The target was sulfide dehydrogenase from Candidatus Pelagibacterales.

Target sequence: MKKNNFFYSLIVISILSFIPVKADQKFDLGKDLFLNKGNCAMCHMLADAQSSGMIGPNLNELRPDKMIIENVVKNGIGVMPAFEGMLSSEEIEAVAHYVSIAANN

Starting antibody Fv, with heavy (HC) and light (LC) chains each numbered sequentially: VH: QVQLVQSGAEVKKPGSSVKVSCKASGGSFSTHVNHWVRQAPGQGLEYLGYIMPVHNFTNYNEKFKGRVTITADKSTSTAYMELSSLRSEDTAVYYCARLGFNSNKNAGDYWGQGTMVTVSS VL: DVVMTQSPLSLPVTLGQPASISCRSSQSLLDLFGELRLYWFQQRPGQSPRRLIYKASNRDSGVPDRFSGSGSGTDFTLKISRVEAEDVGVYYCMQGYEPPFTFGQGTKLEIK

Folding the sequences together gives this model.
């Protein structure tokens, strides 16, 4: 009887914790690019990435729009380099997708 | 408190090279951009380029046609600017600087004392 | 490259009077985040430059409040409400929008 109540409590907690996370392969690709090929974490703070870079703005404070991120990653601004030619258009979109979602958490 | 201390004045012949050092103290070196600016006697400021030491990423003013090289040694908190194929018009005071362009409250404005480079035959 | 044009290039001012320096850029310095990437520097005689104003209108720490910056797009102004003897020097605007970063020609402020 007591194991059954504990089992139902665990099932309810597991079901509530199992809110469907979107199967978002673009998000996962974007996070990988942010940490590795794009190396964005060295210059930007972003809590989801556990990054602490201080050269660029804190992305959780800036909360940039996806289309703005795509433009700035592609073309650069100030000391931030342009990534066109280093990342593909699809990779730029993926990192912008990731950052736009993660910056709002 | 951040300080940028540059190497001493240099007298060079045309066609040679000069390497100016910029040692940072009192703050984080590798997580900030190191900028280089020069000023010919009686003239205005001219931007040379920058390095991001954490990344070893550089950007150079194309006016110098690859004559400028900026490097960093994170272990000594020192940046270097090398100018090759020197000409008389390269006679100037050379500054290193740490400039914050973003809204980060930790961004500061710090300049080295300048290094006079004289190019004469 | 972005061309920065200052006026006047020479600015004699009576002590205690206001001063105004204009800077114009060959393209807009307004970024996609709504920030103006324009900076003002002061160089006192025999000294390294010092930033006074970042992002067009924000004073750096330790800069007296008699200094103010304003502007939009391509037209920017540095104002000194009451010129003091310590304000003698050369003032530069600089764009930080795209490399190579570029300076205006400088404005030499002198006391009449």
């Amino acid at each position: 009887m007591k194991k059954n109540n504990f089992f139902y409590s665990l099932i309810v907690i597991s079901i509530l914790s199992f809110i469907p996370v979107k199967a978002d392969q673009k998000f996962d690709l974007g996070k990988d690019l942010f940490l590795n090929k794009g190396n964005c974490a060295m210059c930007h703070m972003l809590a989801d990435a556990q990054s602490s870079g201080m050269i660029g703005p804190n992305l959780n404070e800036l909360r940039p729009d996806k289309m703005i991120i795509e433009n700035v990653v592609k073309n650069g601004i100030g000391v931030m380099p342009a990534f066109e030619g280093m990342l593909s258009s699809e990779e730029i979109e993926a990192v912008a997708h990731y950052v736009s979602i993660a910056a709002n958490n | 408190q951040v300080q940028l201390v540059q190497s001493g004045a240099e007298v060079k012949k045309p066609g040679s090279s000069v390497k100016v050092s910029c040692k940072a103290s009192g703050g984080s070196f590798s997580t900030h951009v190191n900028h280089w600016v020069r000023q010919a006697p009686g003239q205005g400021l001219e931007y040379l380029g920058y390095i991001m030491p954490v990344h070893n990423f550089t950007n150079y003013n194309e006016k110098f046609k690859g004559r400028v090289t900026i490097t960093a040694d994170k272990s000594t908190s020192t940046a270097y600017m090398e100018l090759s194929s020197l000409r008389s018009e390269d006679t100037a005071v050379y500054y290193c600087a740490r400039l914050g362009f973003n809204s980060n409250k930790n961004a500061g404005d710090y300049w080295g004392q300048g290094t006079m480079v004289t190019v004469s035959s | 490259d972005v061309v920065m044009t200052q006026s006047p290039l020479s600015l004699p001012v009576t002590l205690g009077q206001p001063a105004s320096i204009s800077c114009r850029s060959s393209q807009s310095l307004l970024d996609l985040f709504g920030e103006l990437r324009l900076y003002w520097f002061q160089q006192r005689p025999g000294q390294s430059p010092r930033r006074l104003i970042y992002k067009a209108s924000n004073r750096d720490s330790g800069v007296p409040d008699r200094f103010s910056g304003s502007g939009s797009g391509t037209d920017f102004t540095l104002k000194i409400s009451r010129v003091e003897a310590e304000d003698v020097g050369v003032y530069y605007c600089m764009q930080g929008y795209e490399p190579p970063f570029t300076f205006g020609q400088g404005t030499k402020l002198e006391i009449k």

All structures and binding effects described here were computed rather than measured, and should be read as predictions.

Introduced into CDR-H1, HC Thr31 to Asn improved the predicted affinity. The threonine had only grazed target Ile55, while the asparagine brushed both Ile55 and Met54. Elsewhere, LC Phe33 lost its packing against target Pro64. A small polar amide may suit this lightly engaged position, though such faint contacts did not explain the gain. This variant became the baseline.

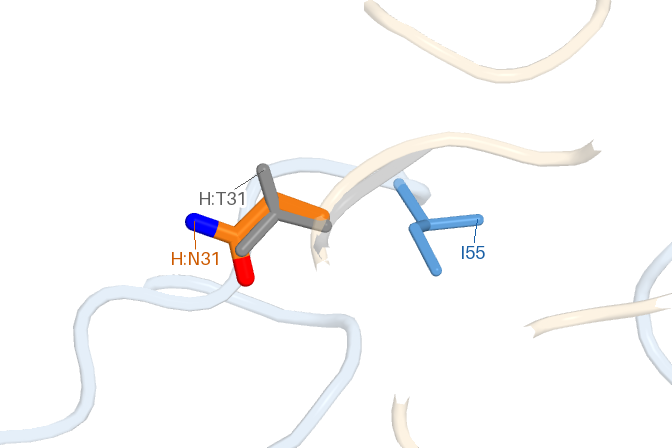
HC Thr31 to Asn beside target Ile55, with the old side chain in gray, the new one in orange and the target in blue. Only one of the repeated predictions is pictured each time, with dashes for its possible hydrogen bonds; the discussion ignores those that don't recur across predictions.

When it came to LC Pro99 to Ala with LC Phe101 to Trp, both in CDR-L3, modelled binding got much worse. The alanine gave up the proline's light touch on target Gly78, and the tryptophan covered the same target Gly78 and Val79 as the phenylalanine. Target Ile77 lay against LC Phe33 instead of LC Tyr97. Either the bulkier ring or the loss of proline's rigidity could have disturbed the loop, and neither mutation was kept.

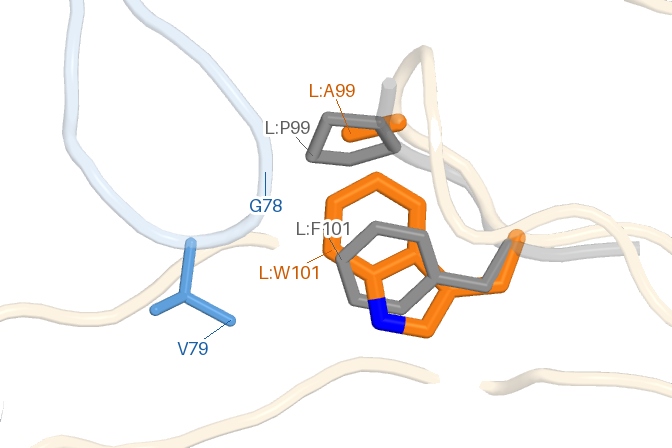
LC Pro99 to Ala and LC Phe101 to Trp, with target Gly78 and Val79.

The binder was changed by HC Tyr50 to Trp in CDR-H2 and HC Phe101 to Tyr in CDR-H3, and a severe impairment of predicted binding followed. The tryptophan still rested on target Val79 but lost the hydrogen bond that HC Tyr50 had made to its backbone. HC residue 101 went from skimming target Val79 to lying against Gly56 and Pro57, while HC Met52 left target Val79 for Cys43. The missing bond and the rearrangement were both plausible causes. The baseline stood.

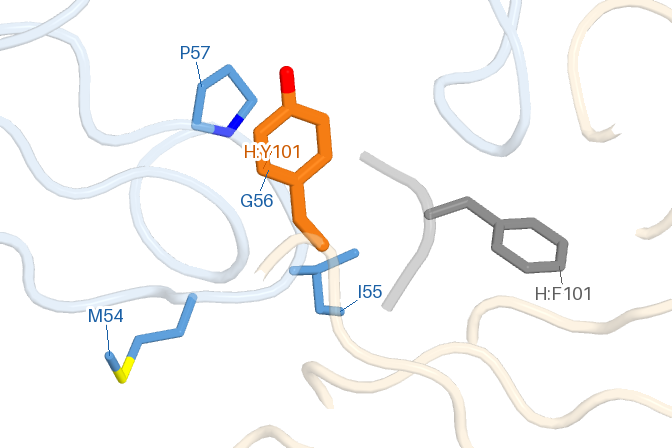
HC Phe101 to Tyr near target Ile55, Gly56 and Pro57, with the old binder laid onto the new pose.

Together, HC His55 to Gln in CDR-H2 and LC Asp31 to Leu in CDR-L1 badly compromised the computed affinity. In the baseline, the histidine lay against target Asn39 and Met42 and hydrogen-bonded to the Asn39 backbone, while the aspartate just reached target Ile77. The variant could not be placed reliably on the target, so there were no new contacts to interpret. Both mutations were dropped.

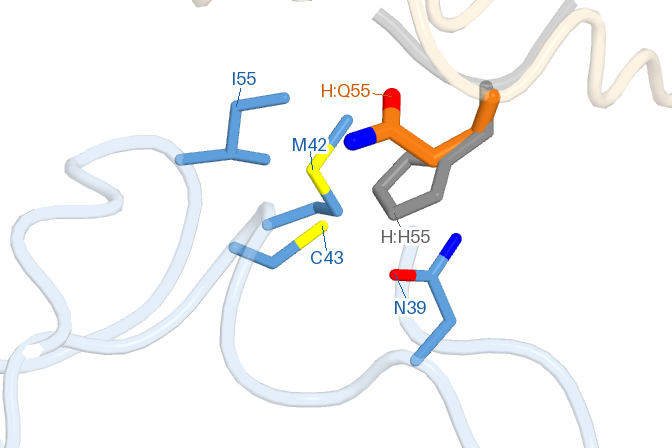
HC His55 to Gln near target Asn39 and Met42, with the variant laid onto the earlier design's pose.

With HC Val54 to Ile in CDR-H2 and HC Asn102 to Asp in CDR-H3, predicted binding got better. The isoleucine sat on target Met42, as the valine had. HC residue 102 moved from target Gly56 to Val79, where it both packed and formed a hydrogen bond to the backbone, while HC Val33 lost its packing against target Ile55. The new bond was a plausible source of the gain, but this variant alone could not separate the mutations. Both entered the baseline.

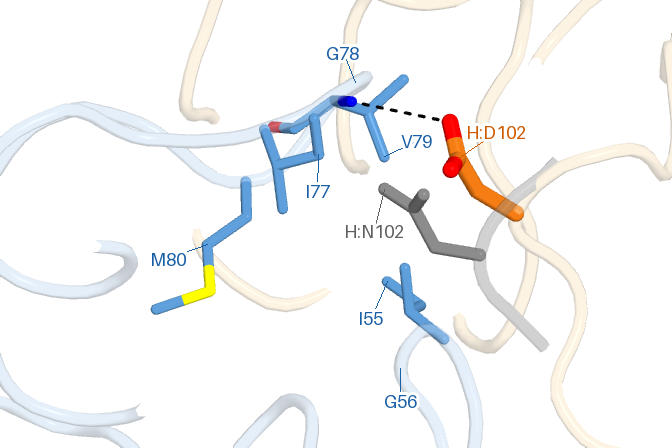
HC Asn102 to Asp among target Gly56, Gly78, Val79 and Met80.

The mutation HC Asn31 to Ile was followed by impaired binding in the model. Where the asparagine had brushed target Met54 and Ile55, the isoleucine settled against Met54, and HC Val33 regained target Ile55. The added packing did not account for the decline, which may have reflected a preference for a polar residue here. The asparagine stayed.

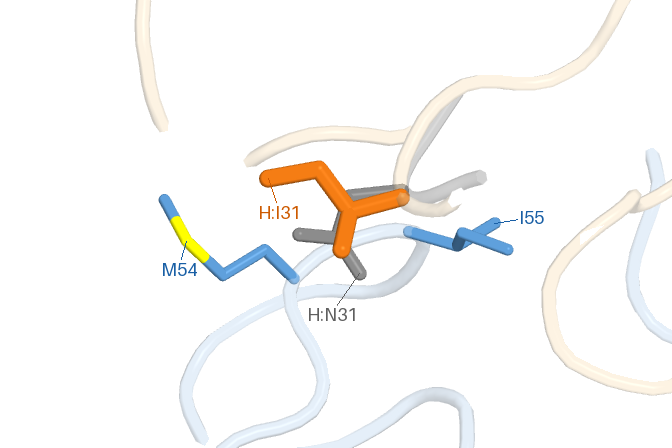
HC Asn31 to Ile, with target Met54 and Ile55.

Introduced together, HC Val33 to Ile in CDR-H1 and HC Tyr50 to Arg gave a far poorer predicted affinity. Both original residues had pressed against target Val79, the tyrosine also bonding to its backbone. No trustworthy pose emerged for the variant. A flexible, charged arginine was probably a poor substitute for a ring beside a hydrophobic residue, though crowding by the isoleucine was also possible. Neither was carried forward.

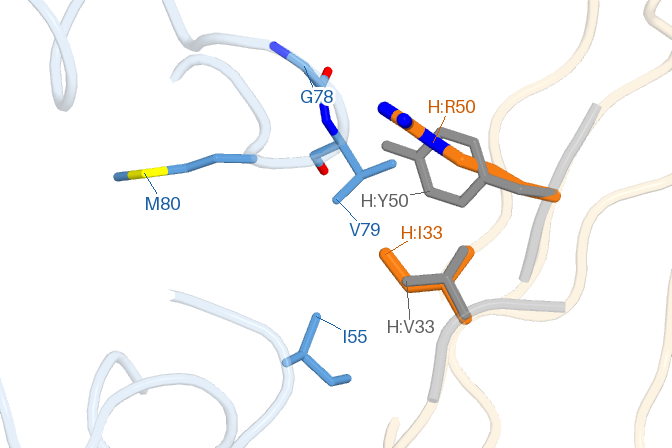
HC Val33 to Ile and HC Tyr50 to Arg near target Ile55 and Val79, with the variant laid onto the earlier design's pose.

As for HC Ser103 to Thr in CDR-H3 with LC Phe101 to Tyr, computed binding got much worse. The threonine extended the serine's faint contact with target Ile55 to Gly56 and Pro57. The tyrosine stayed on target Val79 and gained a hydrogen bond to its backbone, but no longer covered Gly78. Target Ile77 again traded LC Tyr97 for LC Phe33, as it had with tryptophan at LC position 101. That repetition suggested little room for anything beyond phenylalanine, although neither substitution was tested alone. The pair was discarded.

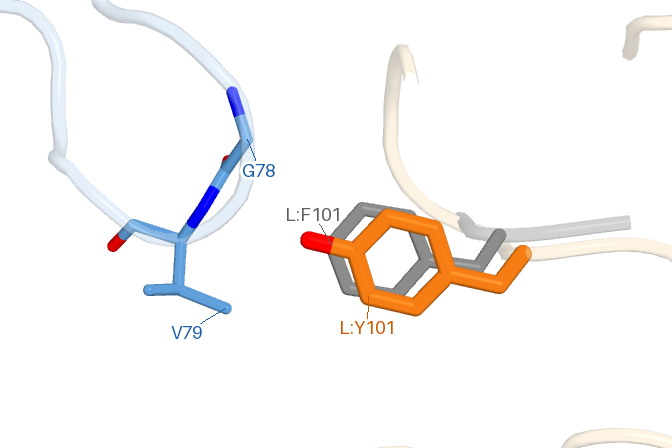
LC Phe101 to Tyr, with target Gly78 and Val79.

The binder was changed by HC Ser28 to Asn in CDR-H1 and LC Leu32 to Pro in CDR-L1. What followed was an enhancement of predicted binding. HC residue 28 made no lasting target contact in either form. The leucine had leaned on target Ile68 and Asn71, whereas the proline met Val72 in the same helical region. Its compact ring may have fitted that hydrophobic patch while stiffening the loop, but an indirect contribution from HC Asn28 could not be excluded. Both joined the baseline.

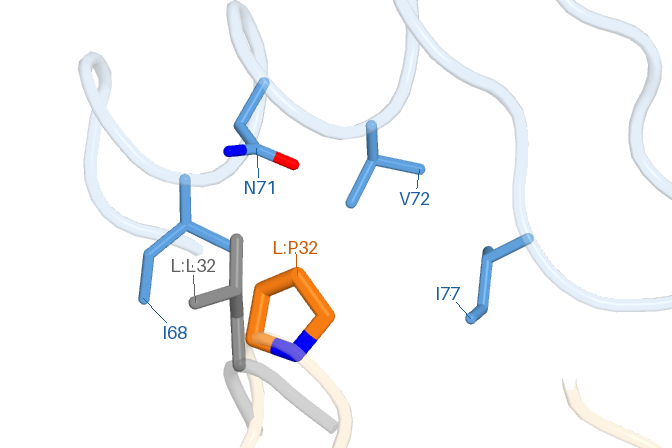
LC Leu32 to Pro beside target Ile68, Asn71 and Val72.

Placed in CDR-H1, HC Asn31 to Met and HC Val33 to Trp compromised the expected affinity. The asparagine had rested against target Met54 in this baseline, while the methionine only skimmed target Met42 and Ile55. The tryptophan kept the valine's contact with target Val79 and added Ile55, but HC Met52 came away from Val79. The large ring may have displaced its neighbour, and HC position 31 had again lost its polar side chain. The baseline was retained.

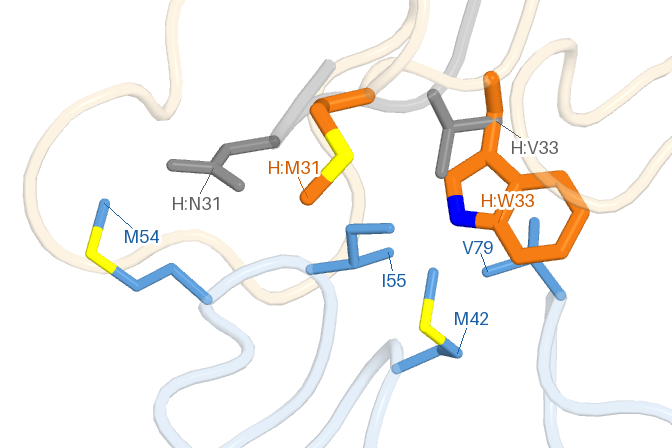
HC Asn31 to Met and HC Val33 to Trp, with target Met42, Met54, Ile55 and Val79.

When it came to HC Ile54 to Val with LC Arg37 to Tyr in CDR-L1, modelled binding got worse. Each position kept its partner, target Met42 and Ile77 respectively, and LC Phe33 recovered its contact with target Pro64. The contacts therefore offered no explanation, although the loss of arginine's charge or flexibility could have mattered. Neither mutation was kept.

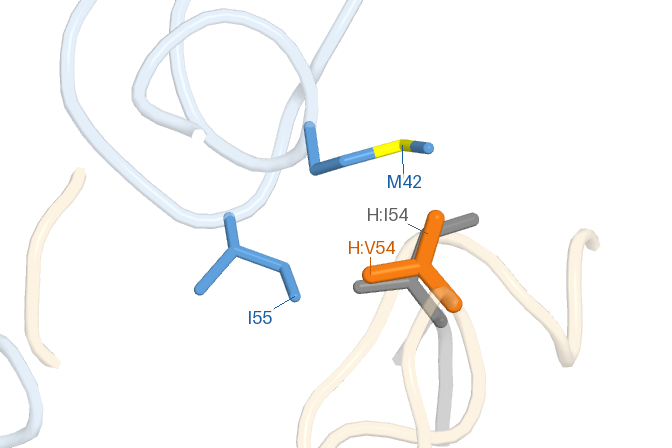
HC Ile54 to Val, with target Met42 and Ile55.

The binder received LC Asp31 to Thr and, in CDR-L3, LC Tyr97 to Leu, and the predicted result was impaired binding. The threonine stayed against target Ile77, like the aspartate. The leucine preserved the hydrogen bond to target Gly78, which used only backbone atoms, but lost the tyrosine's packing against Ile77. LC Pro32 also slipped off target Val72. Thinner hydrophobic coverage was a likely cause, and the pair was set aside.

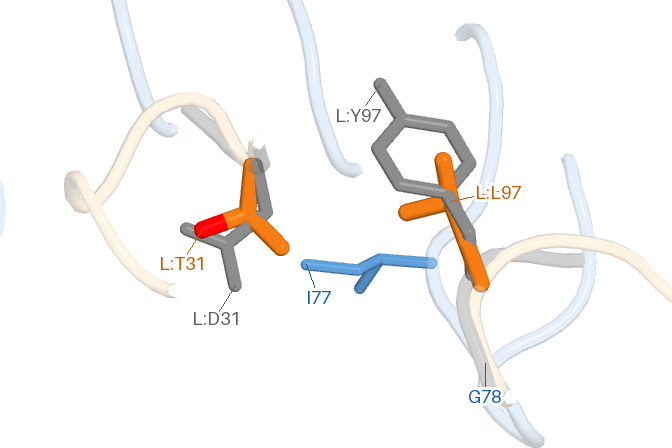
LC Asp31 to Thr and LC Tyr97 to Leu, with target Ile77 and Gly78.

Introduced into CDR-H2, HC Tyr50 to Leu and HC Met52 to Trp sharply reduced the computed affinity. The leucine retained neither the packing nor the hydrogen bond at target Val79. The tryptophan lay on target Cys43 and Pro81, whereas the methionine had bridged Ile55 and Val79. HC Asn31 and HC His55 also lost their packing against target Met54 and Met42, respectively. New contacts from HC Phe57 to target Met86 and from HC Phe101 to target Val79 apparently did not compensate. The baseline stood.

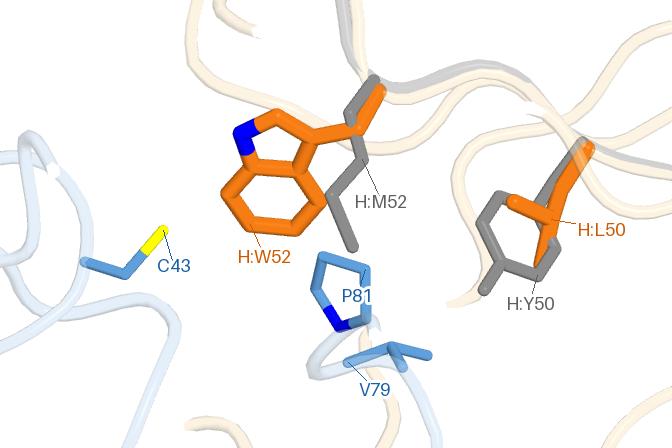
HC Tyr50 to Leu and HC Met52 to Trp near target Cys43, Val79 and Pro81, with the old binder laid onto the new pose.

With HC Ser103 to Asn, predicted binding stayed about where it was. The serine had glanced off target Met54 and Ile55, and the asparagine settled against target Gly56. The position seemed to accept either small polar residue without profiting from closer contact, and the serine remained.

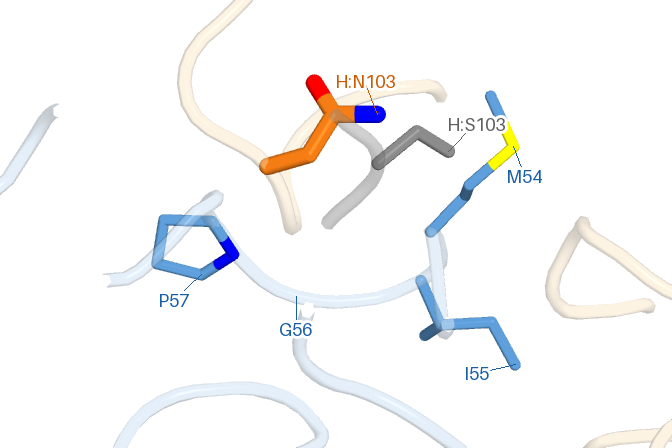
HC Ser103 to Asn beside target Met54, Ile55 and Gly56.

The binder was changed by HC Lys105 to Ile in CDR-H3, with essentially no net effect on modelled binding. Neither side chain engaged the target consistently, which probably explained why exchanging a charge for a hydrophobic group mattered so little. The lysine was kept.

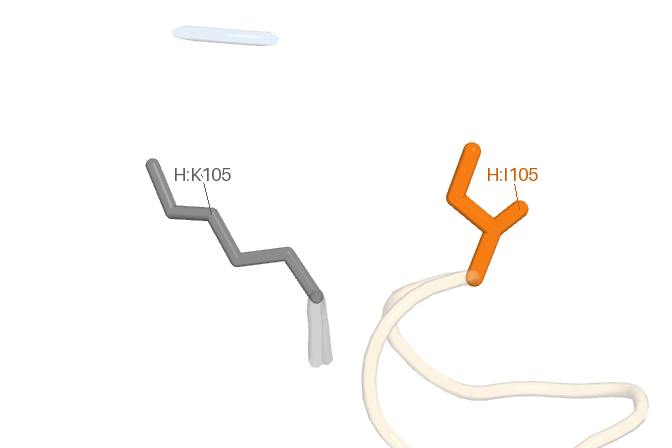
HC Lys105 to Ile, with the old binder laid onto the new pose and no target residue near enough to draw.

Introduced alone, HC Ile54 to Val roughly conserved the predicted affinity. The isoleucine had contacted target Met42, while the valine met target Ile55. This tolerance suggested that HC Asn102 to Asp had supplied the earlier gain, albeit in a different background, and that LC Arg37 to Tyr had driven the loss when paired with this reversion. The baseline kept its isoleucine.

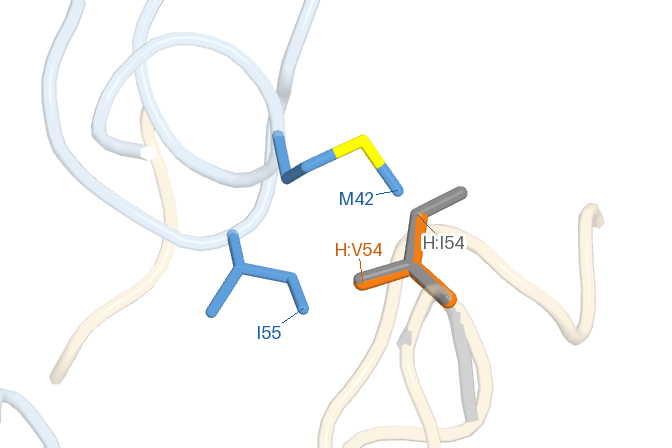
HC Ile54 to Val beside target Met42 and Ile55.

The best design was the baseline carrying HC Ser28 to Asn, HC Thr31 to Asn, HC Val54 to Ile, HC Asn102 to Asp and LC Leu32 to Pro. It was predicted to bind far better than the starting design, and its interface was modelled with confidence.

Final sequence: VH: QVQLVQSGAEVKKPGSSVKVSCKASGGNFSNHVNHWVRQAPGQGLEYLGYIMPIHNFTNYNEKFKGRVTITADKSTSTAYMELSSLRSEDTAVYYCARLGFDSNKNAGDYWGQGTMVTVSS VL: DVVMTQSPLSLPVTLGQPASISCRSSQSLLDPFGELRLYWFQQRPGQSPRRLIYKASNRDSGVPDRFSGSGSGTDFTLKISRVEAEDVGVYYCMQGYEPPFTFGQGTKLEIK

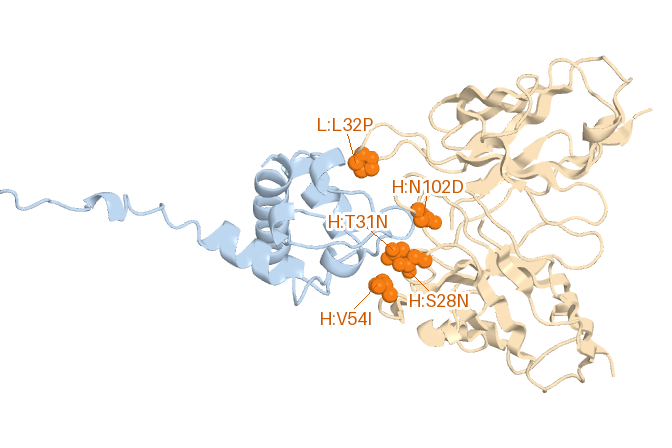
The whole final complex, with the target in pale blue, the binder in pale orange and side chains that differ from the start as orange spheres.

Overall, the predictions favored a binder that closely enclosed the target loop from Ile77 to Val79. Target Val79 was surrounded by HC Val33, HC Tyr50, HC Met52, HC Asp102 and LC Phe101. Tyrosine at HC position 50 offered both a ring and a hydrogen bond to the target backbone. Aspartate appeared preferable at HC position 102, although the final model retained only its packing. Target Ile77 was held by LC Asp31, LC Arg37 and the ring of LC Tyr97, whose backbone bonded to target Gly78.

Around that core, the models favored compact LC Pro32 and aromatic LC Phe33 over the helical patch of target Leu62, Ile68 and Val72. They retained HC His55 on target Met42 and HC Phe57 on target Pro81, accepted valine or isoleucine at HC position 54, and preferred asparagine to a hydrophobic residue at HC position 31.

The predictions argued against replacing HC Tyr50, HC His55, LC Asp31, LC Arg37 or LC Tyr97, and against enlarging HC Val33, HC Met52 or LC Phe101, though all of that evidence came from paired mutations. Extra contacts brought no predicted benefit when they came at the expense of the existing fit around target Ile77, Gly78 and Val79.